Sequence variants of a minibinder against a Streptomyces ANTAR domain-containing protein

The target was an ANTAR domain-containing protein from Streptomyces, or possibly one domain of it, with the sequence: MSPSSPDPHTQSPAVSVDELVAELERVRAENRQLRQALASHAVIDQAIGVLTVLGRISPDDGFTVLREISQHTNIKLSAVAEHVLKYAQGAALPDVLLEEVRSALTRHTGGDRPL

The starting binder was a 94-residue minibinder with the sequence: DDEEENLEEIDYFFYRALNFARDPEVRRVLESYRPEIRRLAAALSREDFNRAFQRFAREQEEGGIDLVASPAIARRSLRRLAELLEEALRRAAQ

The two are predicted to dock like this:
């Protein structure tokens, strides 16, 4: 009895090359999506910070203001946030955004803030 | 598209809540509700989602509710959000 050698036609590997390529693509796609979500969250967090200063409002109110601007202008939340950040750095806001930012902050900037 | 925008807001909502949750049990409650709330948000038009989520946000603010203060508060708040999204979905289907 000669010792057995693997038959070159026997498929015993746990994963084929095609399966490895597909898995790599899934992992890469998921990684890109996660990185994009983290970047979007950071931009939104920073824009809320700008709004809390501009309006003297809480961070919860700042998020509400950002959502209202997004809804009233039909611009997605992260894009509004990018505009707010650029405005804090000295860029001009498009007129429709500037009007809505002022309006939204006024709605949430009551004169009676608890100390 | 509507699904992408709805999920962006829901994902940010959970991201923020998880960052402020100090109690591990609150974190577990948040994670347990996230799949259902994402599914409901993804199934709604942008308009229907905005209306439901805006109502949820107003209820939280008017009640002075800190969503992450305790597991019980988190469960009640997330159940309420799910209820509002479910109601919006049922109305859209009629």
């Amino acid at each position: 009895m000669s010792p057995s050698s693997p038959d070159p036609h026997t498929q015993s590997p746990a994963v084929s090359v095609d399966e490895l390529v597909a898995e790599l693509e899934r992992v890469r796609a998921e990684n890109r999506q996660l990185r994009q979500a983290l970047a979007s969250h950071a931009v939104i967090d920073q824009a809320i910070g700008v709004l809390t200063v501009l309006g003297r409002i809480s961070p919860d109110d700042g998020f509400t203001v950002l959502r209202e601007i997004s809804q009233h202008t039909n611009i997605k939340l992260s894009a509004v946030a990018e505009h707010v950040l650029k405005y804090a750095q000295g860029a001009a806001l498009p007129d429709v955004l500037l009007e809505e930012v002022r309006s939204a902050l006024t709605r949430h900037t009551g004169g009676d803030r608890p100390l | 598209d509507d699904e992408e925008e709805n999920l962006e807001e829901i994902d940010y909502f959970f991201y923020r809540a998880l960052n402020f949750a100090r109690d591990p049990e609150v974190r577990r409650v948040l994670e347990s509700y996230r799949p259902e709330i994402r599914r409901l948000a993804a199934a709604l038009s942008r308009e229907d989602f905005n209306r439901a989520f805006q109502r949820f946000a107003r209820e939280q603010e008017e009640g002075g509710i800190d969503l992450v203060a305790s597991p019980a508060i988190a469960r009640r708040s997330l159940r309420r959000l799910a209820e509002l999204l479910e109601e919006a979905l049922r109305r859209a289907a009629q």

The site on the target was mostly helical. It included S40, H41, I44, D45 and I48, a stretch from P59 to H72, the loop residues N74, I75 and K76, and the helical L77 and S78 just beyond them. The binder faced this surface with helices 1 and 3. All structures and effects on binding are computed estimates, presumably reasonable but not measured. Each variant was compared with the parent sequence, meaning the best design up to that point.

Upon the Y12Q mutation in helix 1, the complex was predicted to form less readily. Binder Y12 had rested against target H41, I44, D45, I48 and F63 and hydrogen-bonded to D45. The variant could not be placed reliably. Glutamine can form hydrogen bonds, but probably could not replace the ring on this partly hydrophobic surface.

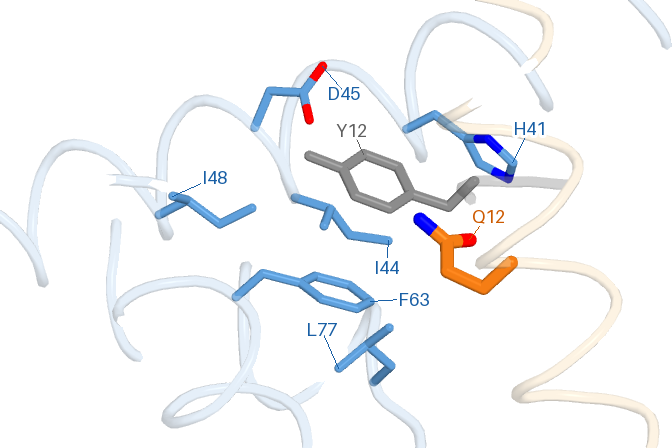
Y12Q near target H41, I44, D45, I48 and F63, with the old side chain gray, the new one orange and target residues blue. Each close-up shows one of several predicted models, with close polar atoms joined by dashes; the text goes by what most predictions agree on, which may be fewer bonds.

Against the target, E8G made for a worse predicted binder. E8, in binder helix 1, had hydrogen-bonded to target S40 and S78, and the variant's binding mode was uncertain. Glycine has no side chain to reach the serines and may also have loosened the helix.

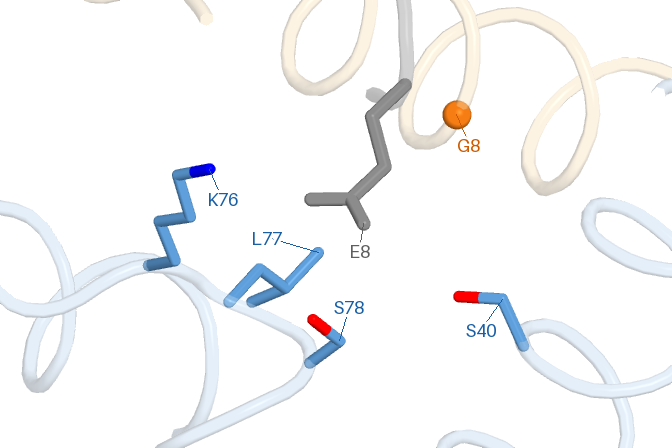
E8G with target S40, K76, L77 and S78.

As a result of E5I, predicted affinity increased greatly, and the mutation was carried forward. Like the glutamate before it, the isoleucine in helix 1 lay against target K76, while binder E8 gained a hydrogen bond to the backbone of target L77. A nonpolar side chain may have better suited the aliphatic part of the lysine, and it also removed a charge from a very acidic stretch of the binder.

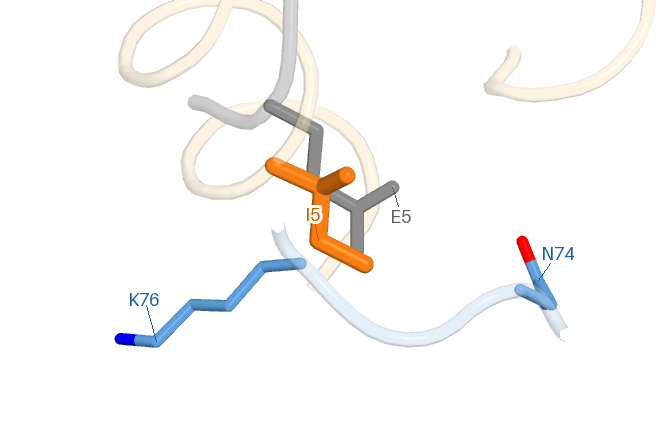
E5I with target N74 and K76.

The binder bearing R46E was predicted to underperform the parent sequence by a wide margin. R46, in binder helix 3, had hydrogen-bonded to target S70. No dependable complex emerged with glutamate, which is shorter and oppositely charged and presumably could not take over arginine's role as a hydrogen-bond donor.

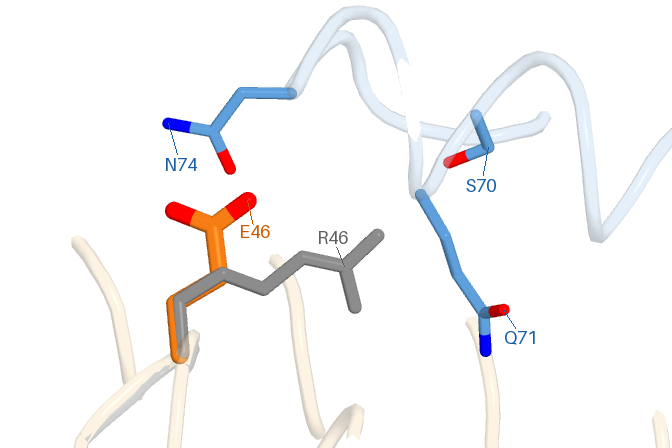
R46E laid onto the parent's pose, with target S70, Q71 and N74.

For the E9D variant, the modelled interface bound worse. In the parent, E9 of helix 1 lay against target R67, whereas aspartate only grazed target Q71 and L77. The hydrogen bond from binder R46 to target S70 also disappeared. Since the charge was unchanged, the shorter reach was the likely cause.

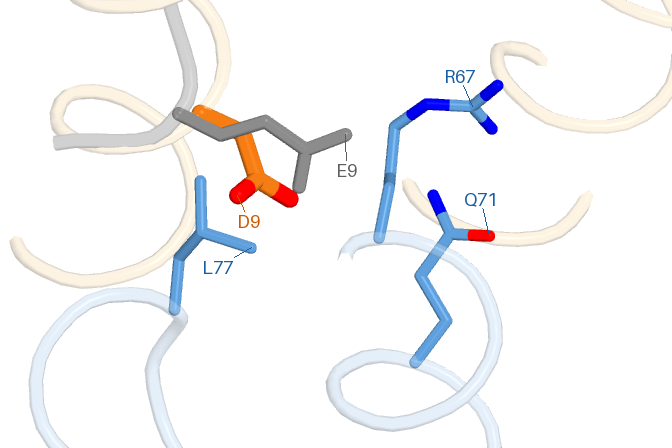
E9D with target R67, Q71 and L77.

Variant Y12H behaved in the predictions as a severely compromised binder. In this parent, Y12 contacted target H41, I44, I48, F63 and L77 as well as its hydrogen-bond partner, target D45. The variant had no well-defined placement. Aromatic character alone seemed insufficient, perhaps because histidine is smaller and more polar than tyrosine.

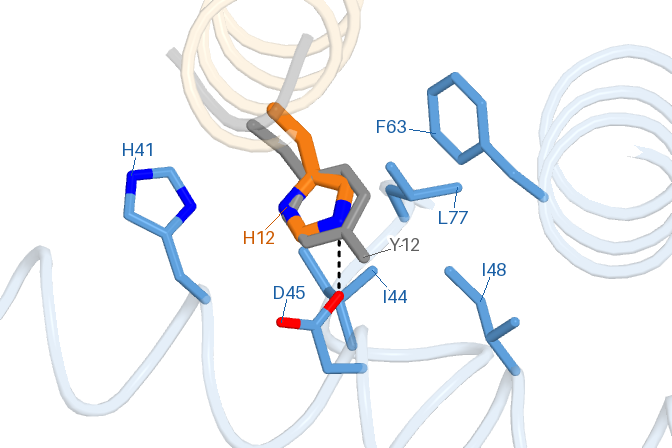
Y12H with target H41, I44, D45, I48, F63 and L77.

Upon the Y15I mutation, the complex was expected to form far less readily. Binder Y15, a helical turn beyond Y12, had leaned on target H41 and D45 and hydrogen-bonded to the latter. The isoleucine's contacts could not be established, but it has neither a flat ring nor a hydroxyl, and either absence could have mattered.

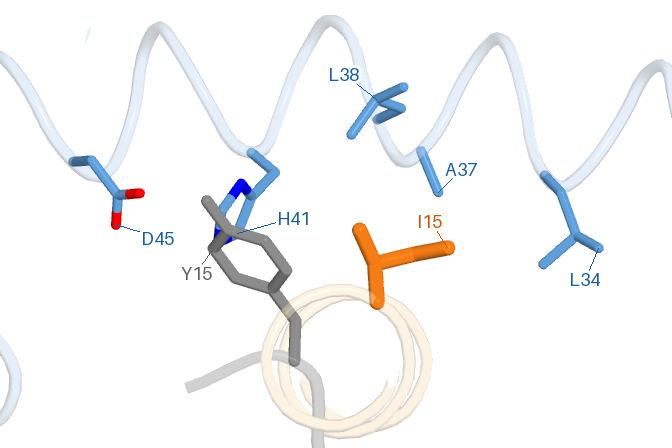
Y15I with target L34, A37, L38, H41 and D45.

Against the target, R16I made for a much worse binder in the calculations. R16 of binder helix 1 had formed a salt bridge with target D60 and lain against target F63. The variant's position was unresolved. A short hydrophobic side chain might suit the phenylalanine, but would leave the aspartate without its partner.

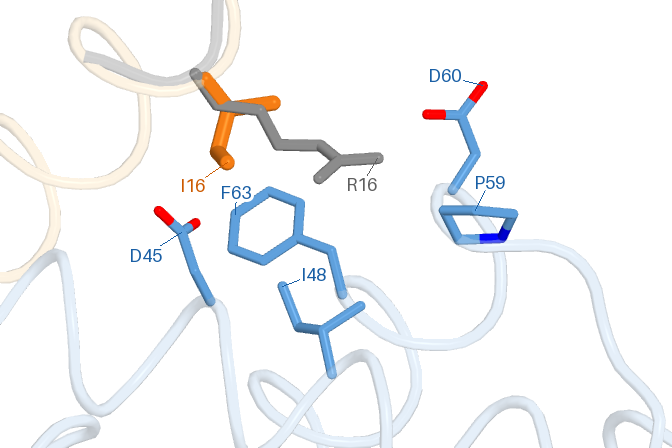
R16I laid onto the parent's pose, with target D45, I48, P59, D60 and F63.

As a result of R16W, computed affinity decreased sharply. The binder adopted a different pose, in which the tryptophan met target A37 instead of D60 and F63. Together with R16I, this suggested that hydrophobic bulk could not stand in for a long, positively charged side chain.

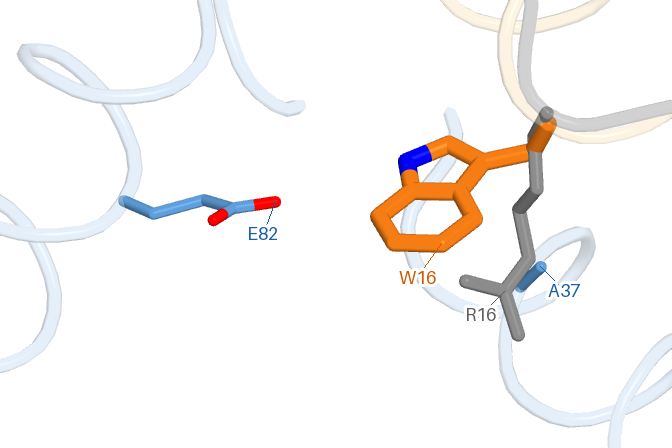
R16W with target A37 and E82, the parent binder being laid onto the new pose.

The binder bearing E4W fell far short of the parent sequence in predicted binding. E4, near the start of binder helix 1, had formed a salt bridge with target K76. The variant yielded no trustworthy arrangement, plausibly because a bulky, neutral ring could not maintain that charge pairing.

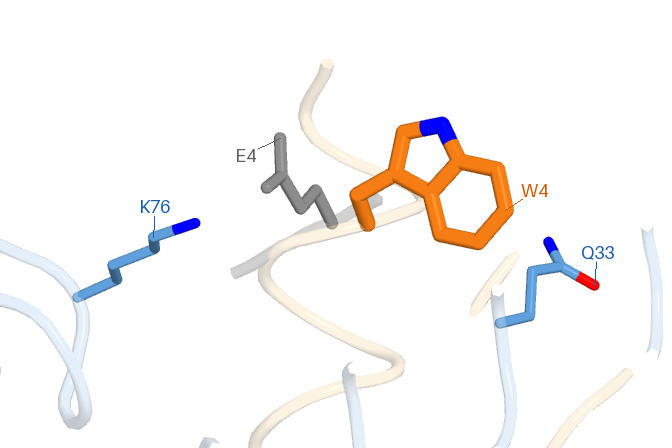
E4W with target Q33 and K76.

For the E9M variant, the interface was predicted to bind better, and the mutation joined E5I in the parent sequence. Where glutamate had lain against target R67 alone, methionine also reached target F63, Q71 and L77. Binder N50 gained a hydrogen bond to the backbone of target Q71, while binder R46 lost its bond to target S70. A flexible, nonpolar chain apparently fitted this hydrophobic patch better than either acid, despite the nearby arginine.

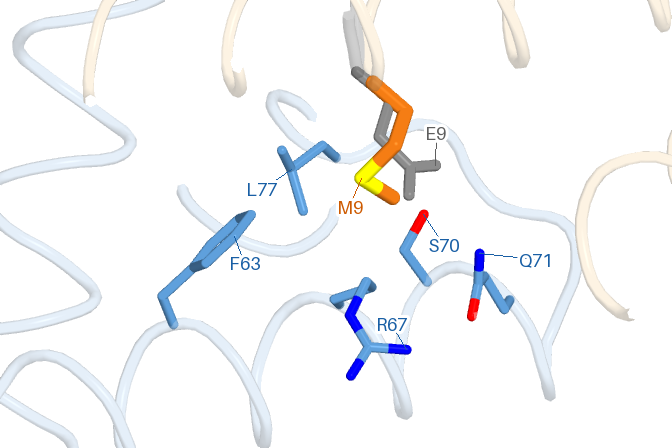
E9M with target F63, R67, S70, Q71 and L77.

Variant N50H behaved as a compromised binder when modelled. N50, in binder helix 3, had hydrogen-bonded to both the backbone and the side chain of target Q71. Histidine stayed in contact but made neither bond, and binder Q54 switched its hydrogen bond from target Q71 to R67. The small amide seemed the better match for the glutamine.

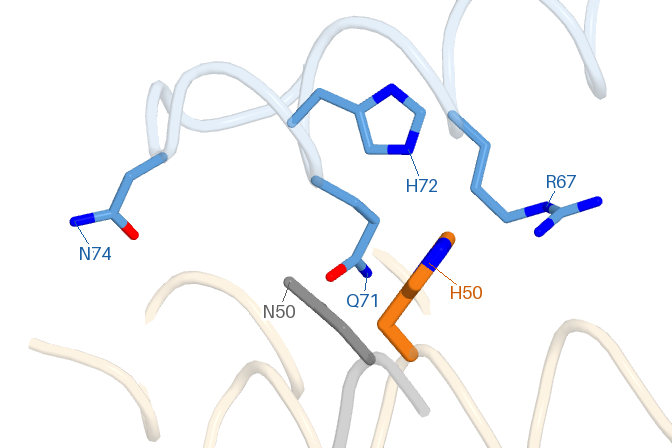
N50H with target R67, Q71, H72 and N74.

Upon the E4K mutation, the complex was predicted to form much less readily. The acid that had paired with target K76 became a like charge, and the binder could not be positioned with confidence. Repulsion may have contributed, although E4W suggested that losing the acid was costly even without it.

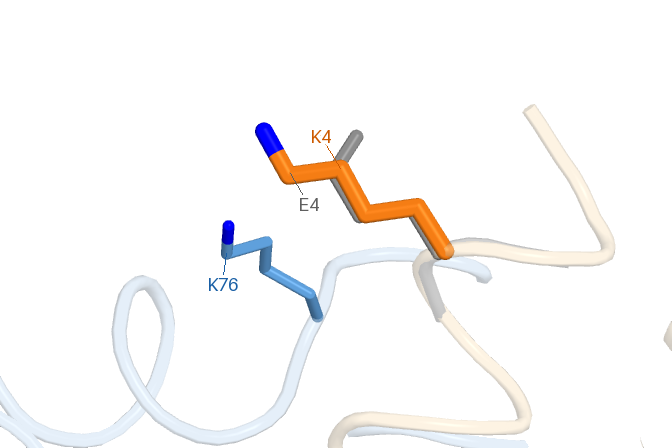
E4K laid onto the parent's pose, with target K76.

Against the target, R46Y made for a weaker predicted binder. In this parent, R46 lay against target N74 and hydrogen-bonded to its backbone and side chain. Tyrosine still touched N74 but bonded to the backbone of target S70 instead, and binder N50 lost its bond to the target Q71 backbone. A long donor side chain may have replaced arginine in part, as glutamate could not.

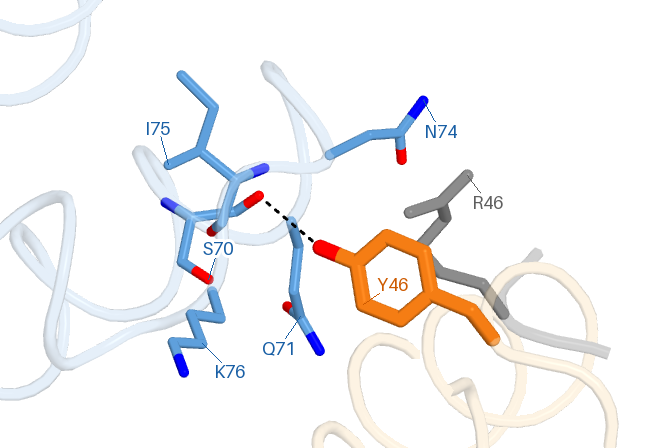
R46Y with target S70, Q71, N74, I75 and K76.

As a result of M9R, predicted affinity dropped steeply. Binder M9 had sat among target F63, R67, Q71 and L77, and no reliable complex was obtained with arginine. Length was evidently not enough, probably because a positive charge would lie beside both hydrophobic residues and the target's own arginine.

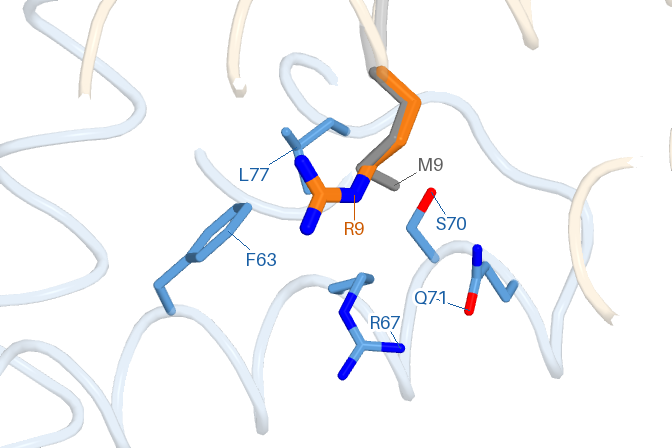
M9R laid onto the parent's pose, with target F63, R67, S70, Q71 and L77.

The binder bearing Y12V greatly underperformed the parent sequence in the predictions. Valine kept contact with target I44, F63 and L77, but lost H41, I48 and the hydrogen bond to D45. Binder R16 now touched target I48, while binder E8 lost its packing against target S78 and binder N50 its bond to the target Q71 backbone. As with glutamine and histidine, the replacement appeared to supply only part of what tyrosine offered.

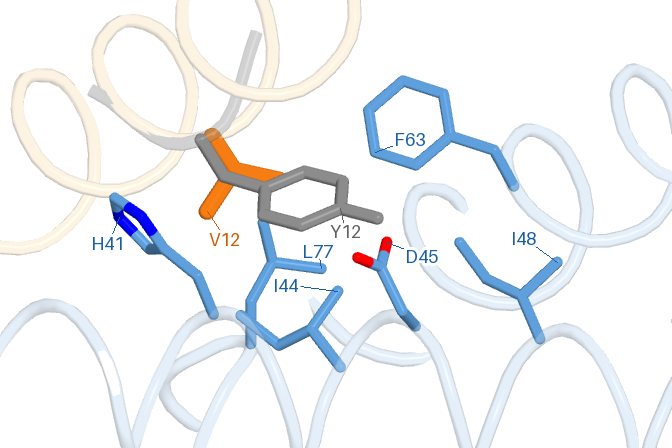
Y12V with target H41, I44, D45, I48, F63 and L77.

For the Y15N variant, the computed interface bound far worse. The ring that had covered target H41 and hydrogen-bonded to target D45 was gone, and the binding mode was indeterminate. Since a small polar residue fared poorly, as the nonpolar isoleucine had, the position probably depended on tyrosine's shape and reach.

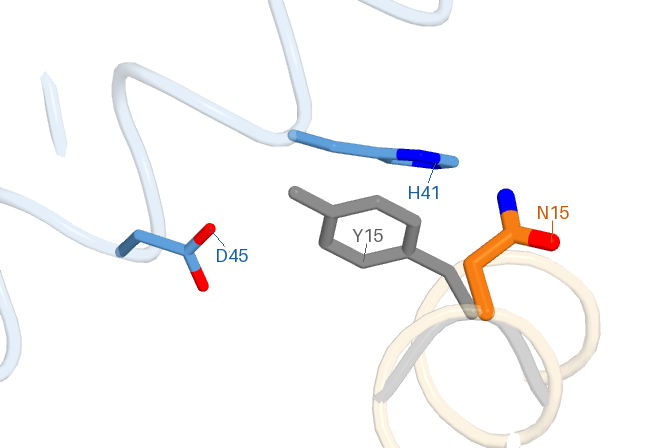
Y15N laid onto the parent's pose, with target H41 and D45.

Variant N50L was predicted to behave as a badly compromised binder. Leucine is close to asparagine in size, but its side chain cannot make the hydrogen bonds that binder N50 had made with target Q71. No clear placement was found. The larger penalty than for histidine was consistent with a preference for polarity here.

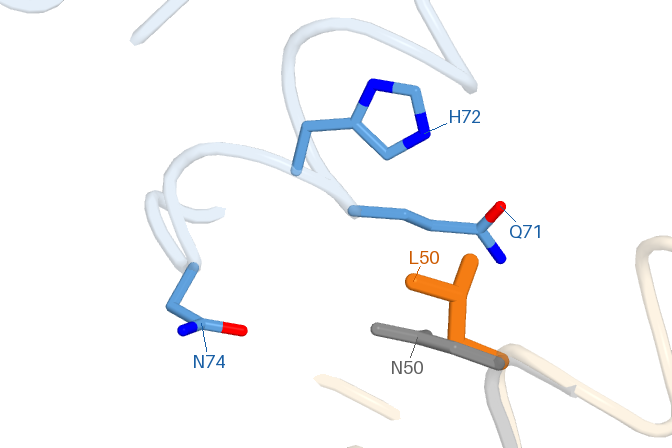
N50L laid onto the parent's pose, with target Q71, H72 and N74.

Upon the I5Y mutation, the complex was predicted to form more readily, and tyrosine was retained. Isoleucine had lain against target K76 only, whereas tyrosine extended along target N74, I75 and K76 and hydrogen-bonded to the backbone of target S70. Binder N50 lost its bond to the target Q71 backbone, a cost that the broader coverage of the loop apparently outweighed.

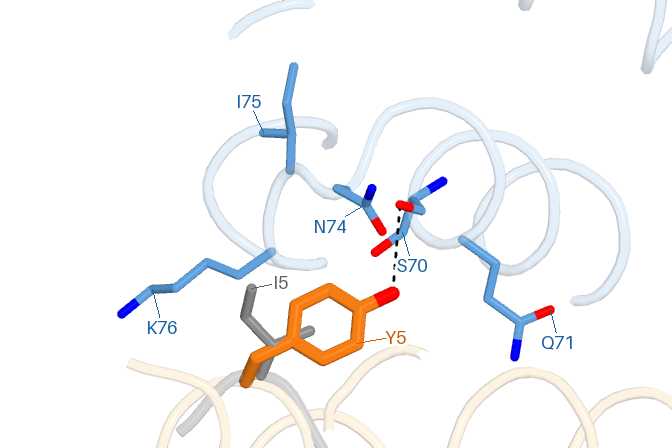
I5Y with target S70, Q71, N74, I75 and K76.

The best design overall carried E5Y/E9M relative to the start, with position 5 having passed through isoleucine. It was predicted to bind far better than the starting binder, and its interface was modelled with confidence. Its sequence was: DDEEYNLEMIDYFFYRALNFARDPEVRRVLESYRPEIRRLAAALSREDFNRAFQRFAREQEEGGIDLVASPAIARRSLRRLAELLEEALRRAAQ

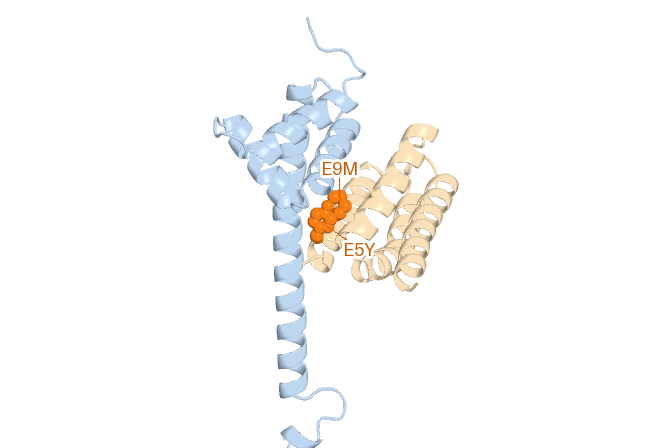
The whole final complex, with the target pale blue, the binder pale orange and the E5Y/E9M side chains as orange spheres.

Taken together, the predictions favored an interface carried mainly by binder helix 1. Tyrosine was preferred at position 12, where it covered target H41, I44, I48, F63 and L77, and at position 15, against target H41, with both tyrosines hydrogen-bonding to target D45. Charged residues flanked them. At one end, binder E4 and E8 paired with target K76 in the final design, and E8 also bonded to target S78 and the L77 backbone. At the other, binder R16 paired with target D60, lay against F63 and bonded to the P59 backbone. Positions 5 and 9 favored uncharged side chains with broad contact, even beside basic target residues: tyrosine along the target loop, and methionine against target R67 and L77.

On binder helix 3, the predictions favored arginine at position 46, next to target N74, and asparagine at position 50, next to target Q71, although their hydrogen bonds shifted among the better designs. Binder F53 and E61 contacted target R67 and T64, respectively, but were not varied. The predictions disfavored smaller residues at 12 and 15, hydrophobic replacements at 4, 16 and 50, charge reversal at 4 and 46, glycine at 8, and a short acid or an arginine at 9. Tyrosine at 46 and histidine at 50 were also unfavorable, though less so than the other replacements at those positions.